# Side-chain replacements in a nanobody against a bacterial methyltransferase DNA-binding domain

A surface that mixes exposed hydrophobic side chains with acidic ones poses a double problem: a binder must cover the nonpolar groups without stranding the charges away from water. Such a site, formed from helices and loops, was examined on a bacterial methylated-DNA-[protein]-cysteine S-methyltransferase DNA binding domain-containing protein.

Target sequence: MQPFTRAVIEQIKSIPPGKVMTYGGVAAAAGSPRAARQVVRILHSMSAKYELPWHRVVNAKGEIALHDDESRFLQQSLLEDEGVEIGIGGRIDLAVYGI

Starting nanobody: QVQLVESGGGLVQAGDSLRLSCAASGRTRDVLAFAWFRQAPGKEREFVAAIYRVSGRTYYADSVRGRFTISKDNAKNTVNLRMNSLKSEDTAIYYCAAKMPGSYGSYDSEEAYAYWGQGTQVTVSS

Predicted structure:
């Protein structure tokens, strides 16, 4: 496993319930601030294997960025179960819930 | 990891109703969709019905539309298949399956489902 991939996995695992990180925030914390697309790919390929809290990662606007409707519904449900409020337009207040 | 256990199969007569249950355990909150598939002797396994866990949206194979109803019970972590107006052609082993986020394939493709139960036999006599 490449060092960046390991760092991303460890960073995502550390996001507590009821909090979120952005893709860019995860990339920066893992040592490569411009690698947000790599974070998306790691989440897609490794979330099941490493049981990652993938639902706690959102885009820079605080939005659920998945293209598939049913996957977006699932992410929203998981966040709401953890007490995250999802506002008008599907936006999460990163000042309150972001880390 | 998701574990699935089917129950409720049996021998019934044509025209009867039967209710199958699938008990889900493990990381069930990560499940995107549940489905029933069936396999008659000497035939390939075929899609029967699916339900998306959050939206509750359902889909049916044409051969069962209007006769079968898929539903879920969140309190019991179960997925049910109510089968009405059963025909001899419905005789098969019925399998419960779970689709996870990011899996490839549509709700009606068995390759899209990562977790499978052991199956329960339904036999419809004429």
């Amino acid at each position: 496993m490449q060092p960046f991939t390991r760092a991303v996995i460890e960073q995502i695992k550390s996001i507590p319930p009821g909090k979120v990180m952005t893709y860019g925030g995860v990339a920066a914390a893992a040592g490569s601030p411009r690698a947000a697309r790599q974070v998306v790919r790691i989440l897609h390929s490794m979330s099941a294997k490493y049981e990652l809290p993938w639902h706690r990662v959102v885009n820079a606007k605080g939005e659920i960025a998945l293209h598939d409707d049913e996957s977006r519904f699932l992410q929203q449900s998981l966040l709401e179960d953890e007490g995250v409020e999802i506002g008008i337009g599907g936006r999460i207040d990163l000042a309150v819930y972001g880390i | 990891q998701v574990q699935l256990v089917e129950s409720g199969g049996g021998l019934v007569q044509a025209g009867d109703s039967l209710r199958l249950s699938c008990a889900a355990s493990g990381r069930t909150r990560d499940v995107l969709a549940f489905a029933w598939f069936r396999q008659a002797p000497g035939k390939e396994r075929e899609f029967v019905a699916a339900i998306y866990r959050v939206s509750g949206r359902t889909y049916y194979a044409d051969s069962v539309r209007g006769r079968f109803t898929i539903s879920k019970d969140n309190a019991k972590n179960t997925v049910n298949l109510r089968m009405n107006s059963l025909k001899s052609e419905d005789t098969a082993i019925y399998y419960c399956a779970a689709k996870m986020p990011g899996s490839y394939g549509s709700y009606d493709s068995e390759e899209a489902y990562a977790y499978w139960g052991q199956g329960t036999q339904v036999t419809v006599s004429s």

All structures were predicted, and the effect of each replacement was inferred from computation rather than measured. Residues are numbered sequentially along each chain, without an antibody numbering scheme.

Initially, the binder's CDR1 reached target E51, E70, L74 and L78, its CDR2 met target E70, F73, L74 and S77, and its CDR3 lay against target W54 and L74. Each variant was built from, and compared with, the best design so far, termed the working design.

## 1. Y104D

Binder Y104, in CDR3, only grazed target H44. Judged against the starting design, Y104D conferred improved predicted binding and was carried forward. The aspartate made no stable contact with the target, so the contacts did not explain the gain.

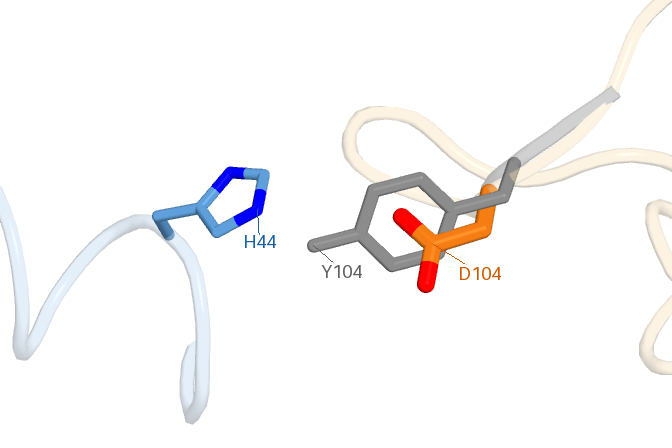
Y104D near target H44, with the old side chain in gray, the new one in orange and target residues in blue. Throughout, dashed lines are the polar contacts of just the one model drawn; some don't hold up in repeat predictions, and the text doesn't count them.

## 2. V31K

In CDR1, binder V31 made marginal contact with target L74. V31K was likely a large setback. No reliable pose emerged, possibly because a long, charged side chain was hard to accommodate beside the target's leucine.

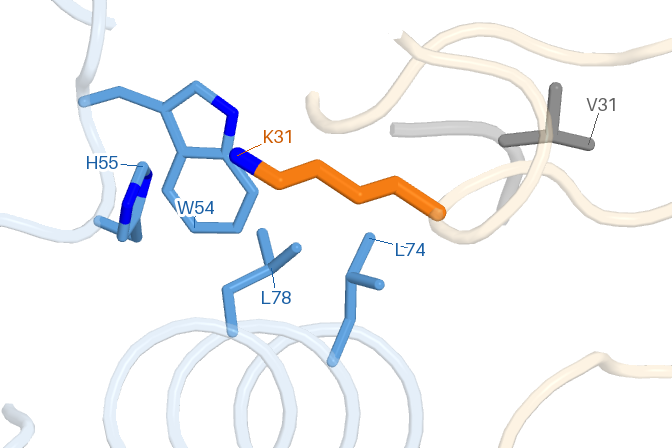
V31K laid onto the earlier design's pose, with target W54, H55, L74 and L78.

## 3. S55Y

Binder S55, in CDR2, hydrogen-bonded to target E70 and rested against target F73. Predicted binding under S55Y was severely impaired, and the complex could not be modelled with confidence. Tyrosine retains a hydroxyl but holds it much farther from the backbone, so it probably could not reproduce the serine's bond in the available space.

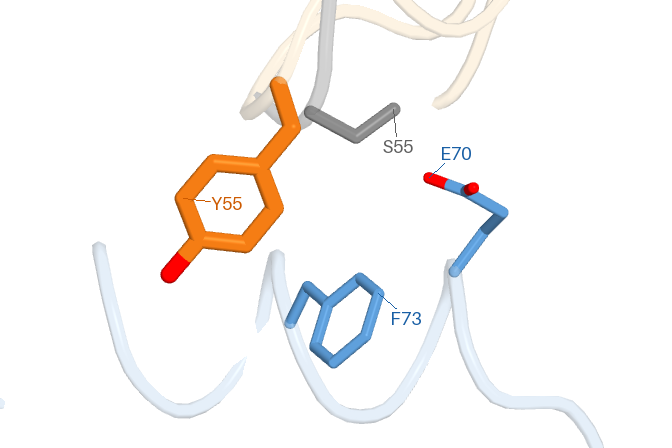
S55Y with target E70 and F73.

## 4. G102S

Binder G102, in CDR3, lay just within reach of target H44. Given G102S, predicted binding stayed level, and glycine was retained. The serine lay against H44 and formed a backbone hydrogen bond to it, but this small polar addition apparently offered no net benefit.

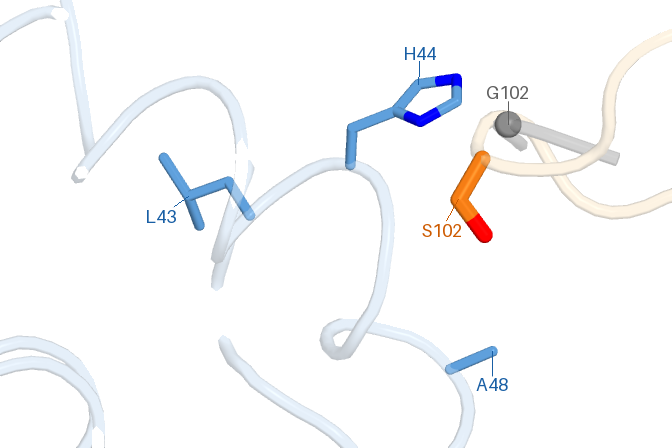
G102S with target L43, H44 and A48.

## 5. P101V

The neighbouring binder residue, P101, sat against target W54 and L74. The modelled interaction benefited from P101V, which joined Y104D in the working design. Valine kept both hydrophobic contacts, while CDR1 gained others: binder R27 hydrogen-bonded to the backbone of target L52, binder R29 again met target L78, and binder D30 hydrogen-bonded to target W54. Releasing proline's backbone constraint may have let the loops settle more closely.

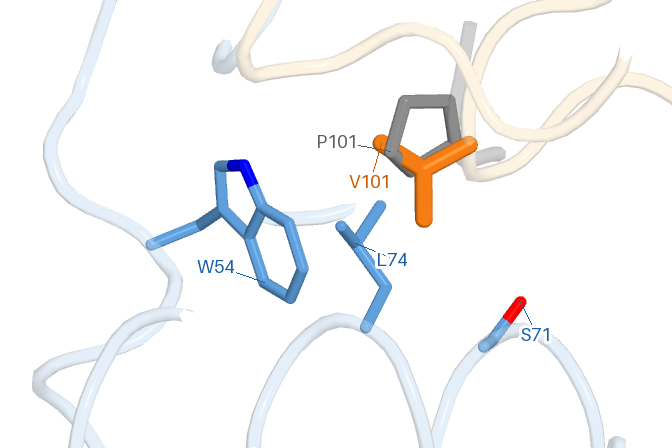
P101V with target W54, S71 and L74.

## 6. R29P

Binder R29, in CDR1, lay along target L78, close to the like charge of target R56. Against the working design, R29P conferred diminished predicted binding. Proline only brushed target L74 and L78, and binder R27 lost a hydrogen bond to the backbone of target E51. Any relief of repulsion was probably outweighed by lost packing or a constrained loop.

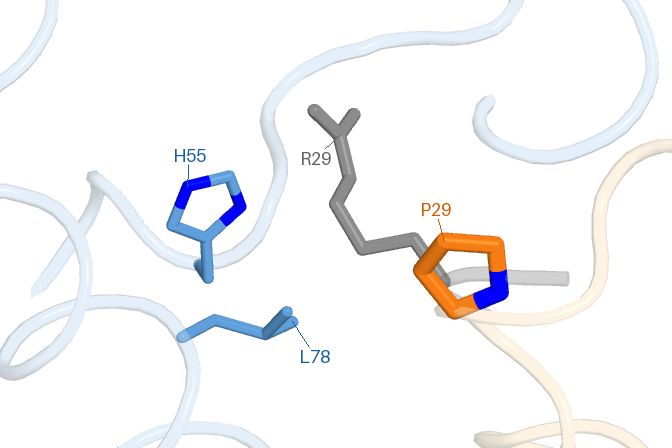
R29P with target H55 and L78.

## 7. D30R

Binder D30, in CDR1, both packed against and hydrogen-bonded to target W54. D30R was predicted to be a major setback. The arginine instead contacted target E51 and bonded to the backbone of target L52, while binder R27 lost its bonds to both residues' backbones. New hydrogen bonds from binder G102 and D104 to target H44 did not compensate. Aspartate can accept a hydrogen bond from an indole NH, whereas arginine's side chain cannot, which may account for the loss.

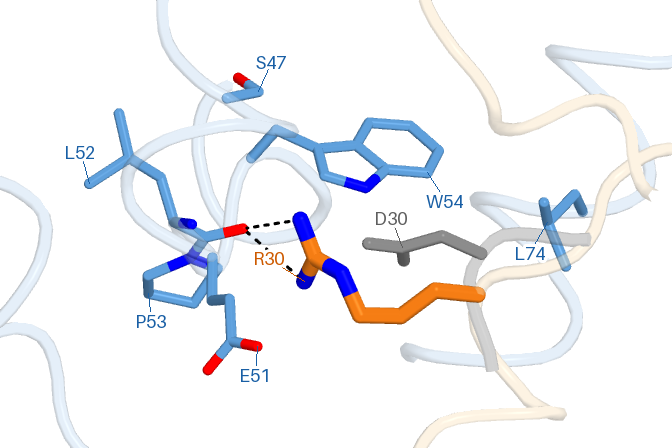
D30R with target S47, E51, L52, P53, W54 and L74.

## 8. Y52F

In CDR2, binder Y52 rested on target E70. Modelled binding was impaired under Y52F. Phenylalanine kept that contact, but binder R27 lost its salt bridge with target E51. The hydroxyl may have suited the acidic surroundings or helped position the loops, although it had shown no hydrogen bond to the target.

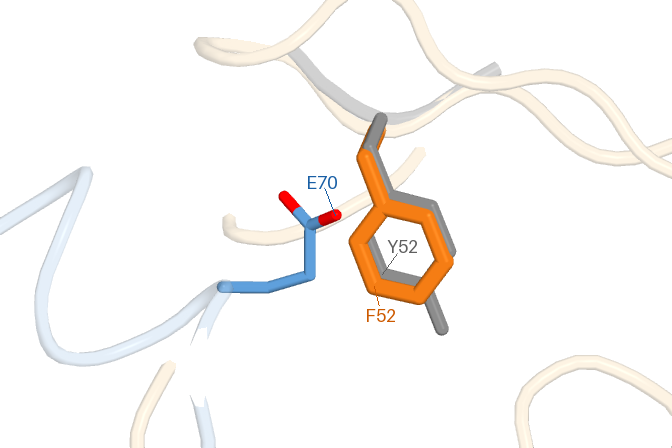
Y52F beside target E70.

## 9. Y52K

Y52K exchanged the same binder ring, lying on target E70, for a positively charged chain. Predicted binding dropped steeply, and no dependable pose was obtained. An opposite charge near the glutamate was apparently no substitute for the shape of tyrosine.

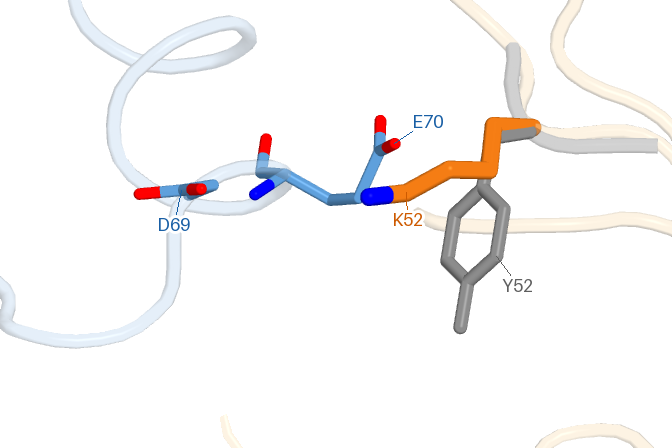
Y52K laid onto the earlier design's pose, with target D69 and E70.

## 10. V31T

V31T altered the binder valine that skimmed target L74. The predicted interaction was essentially unaffected, and valine was kept. Threonine made the same faint contact. Taken with V31K, this suggested that a compact, uncharged side chain mattered more here than strict hydrophobicity.

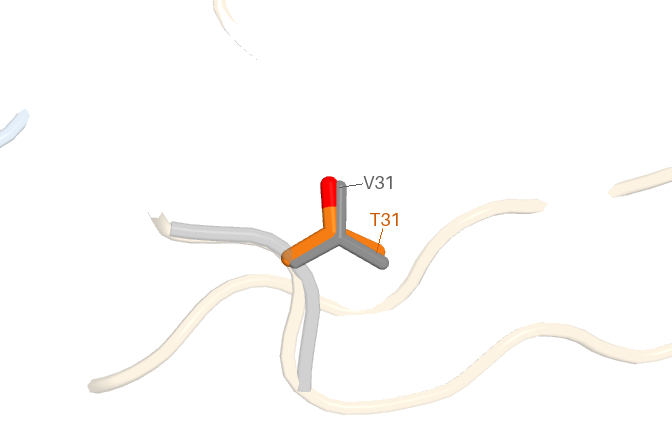
V31T, with no target residue close enough to be drawn.

## 11. R53W

Binder R53, in CDR2, had only a glancing contact with target L74. Relative to the working design, R53W conferred weaker predicted binding. Tryptophan found no persistent partner on the target, so its bulk added no packing. The contacts left the loss largely unexplained.

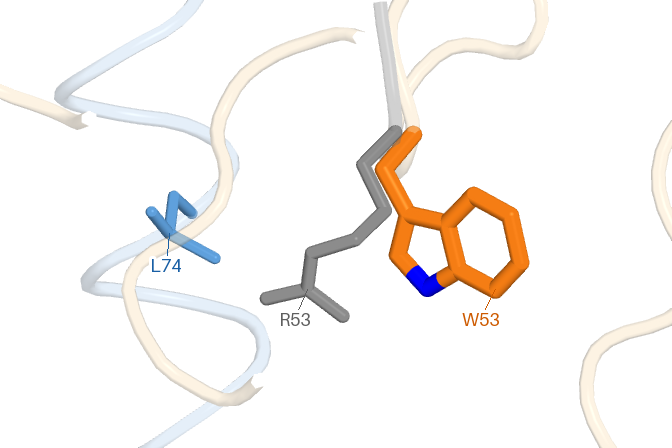
R53W near target L74.

## 12. D30L

D30L placed a nonpolar side chain of similar shape where the binder's aspartate bonded to target W54. It was likely a severe setback. Leucine merely grazed target W54, L74 and L78, and binder R27 again lost its bonds to the backbone of target E51 and L52. Both replacements at position 30 thus pointed to the aspartate's hydrogen bond as a support for CDR1.

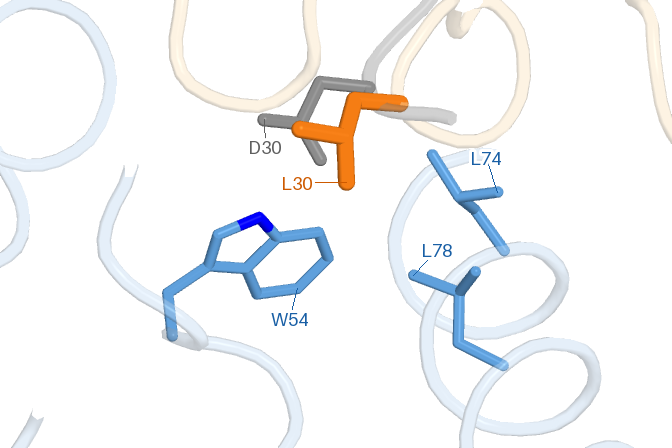
D30L with target W54, L74 and L78.

## 13. R27L

Binder R27, in CDR1, lay against target E51, formed a salt bridge with it, and hydrogen-bonded to the backbone of target E51 and L52. Under R27L, predicted binding was impaired. Leucine made no lasting contact, and binder R29 now bonded to the backbone of target E51 and met target P53. Meanwhile, binder D30 lost its bond to target W54, and binder V101 its contact with target L74. This wider rearrangement may have mattered as much as the missing arginine.

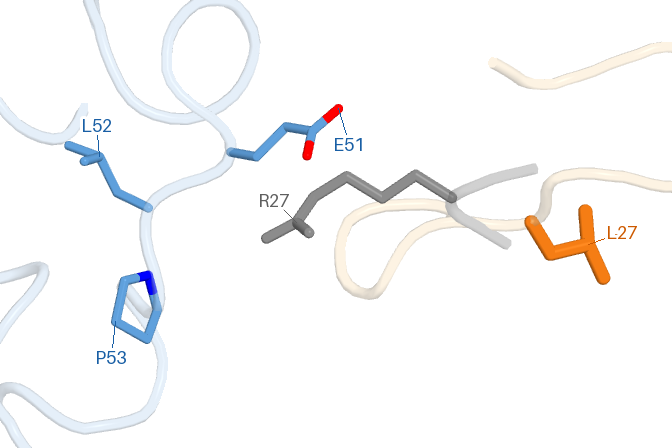
R27L with target E51, L52 and P53.

## 14. G102F

G102F introduced an aromatic ring at the binder glycine that scarcely reached target H44. Predicted binding rose sharply, and the replacement entered the working design. Phenylalanine packed against target H44, S47, W54 and L66. It probably filled a partly hydrophobic recess that glycine left open and serine was too small to span.

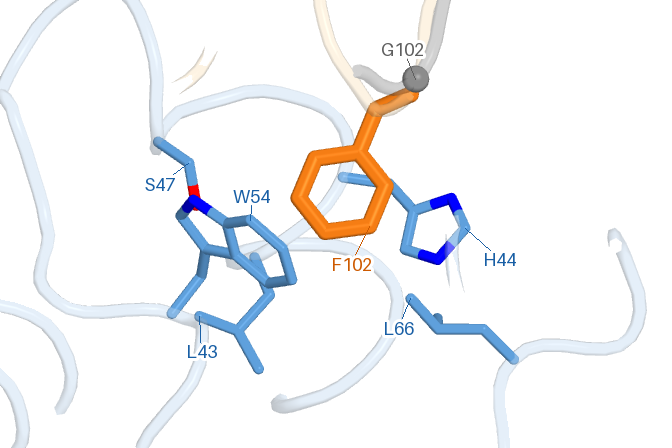
G102F with target L43, H44, S47, W54 and L66.

## 15. Y52N

Y52N put a short polar amide in place of the binder tyrosine on target E70. The modelled interaction suffered greatly. Asparagine still contacted E70, and binder R29 gained a hydrogen bond to target H55, but binder R29 and L32 lost their packing on target L78 and L74, respectively. Since phenylalanine, lysine and asparagine all fell short, both the ring and its hydroxyl appeared to contribute.

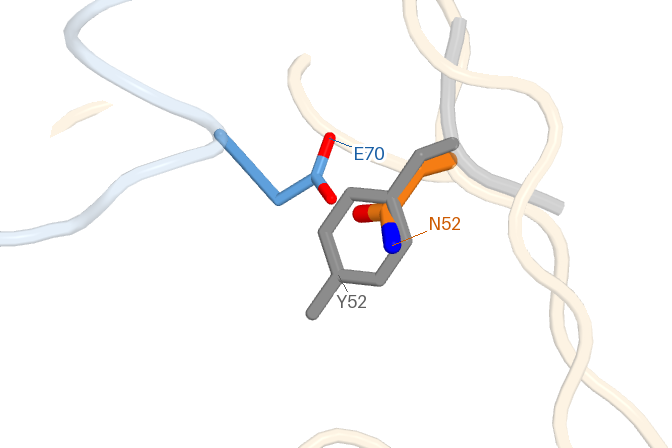
Y52N beside target E70.

## 16. R27A

By this stage, binder R27 only rested against target E51. Judged against the working design, R27A conferred no appreciable change in predicted binding, and arginine was retained. Alanine made no consistent target contact. The contrast with R27L could reflect either a specific cost of leucine or reduced reliance on R27 once binder F102 was present.

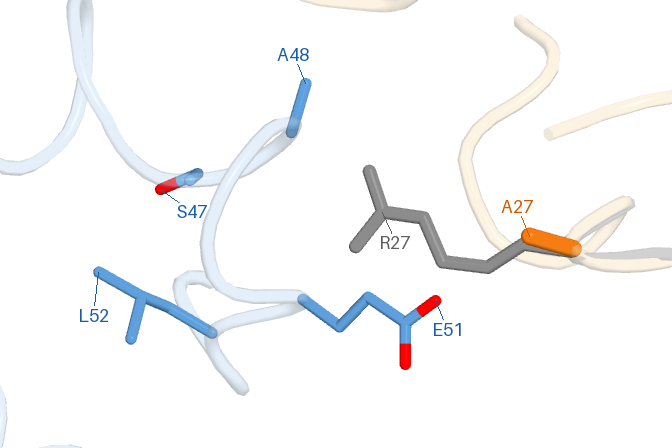
R27A with target S47, A48, E51 and L52.

## 17. F102P

Binder F102 spanned target H44, S47, W54 and L66. F102P was predicted to be a large setback. Proline kept the contacts with H44 and S47 but reached neither W54 nor L66. This supported a role for those two hydrophobic partners, although proline's backbone restriction may also have contributed.

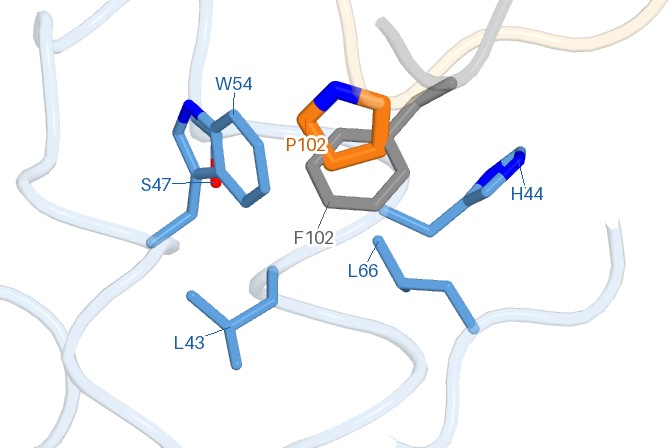
F102P with target L43, H44, S47, W54 and L66.

## The resulting design and the preferences of the site

The best design overall carried P101V/G102F/Y104D. Its interface was modelled confidently, and its predicted binding was far better than that of the starting nanobody.

Final sequence: QVQLVESGGGLVQAGDSLRLSCAASGRTRDVLAFAWFRQAPGKEREFVAAIYRVSGRTYYADSVRGRFTISKDNAKNTVNLRMNSLKSEDTAIYYCAAKMVFSDGSYDSEEAYAYWGQGTQVTVSS

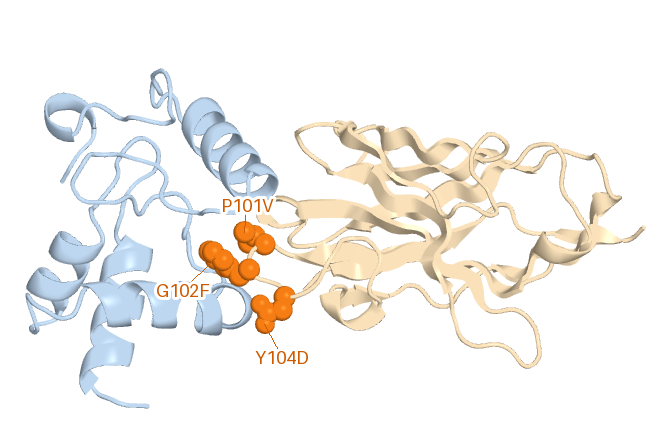
The final complex, with the target in pale blue, the binder in pale orange and side chains that differ from the start as orange spheres.

The predictions favored a binder that surrounded target W54, with an aromatic ring at position 102 reaching target H44, S47 and L66, a valine at 101 linking W54 to target L74, and an aspartate at 30 hydrogen-bonding to the indole. Around target E70, they favored tyrosine at binder position 52 and a small hydrogen-bonding serine at 55. Arginine at 29 covered target L78, while binder L32 and V54, neither of which was varied, supplied further packing around target L74.

At the margins, the predictions preferred aspartate to tyrosine at binder position 104, accepted valine or threonine at 31, and tolerated alanine at 27 with F102 present. They disfavored proline at 29 or 102, new positive charges at 30, 31 or 52, large aromatics at 53 or 55, and leucine in place of the charged residues at 27 or 30.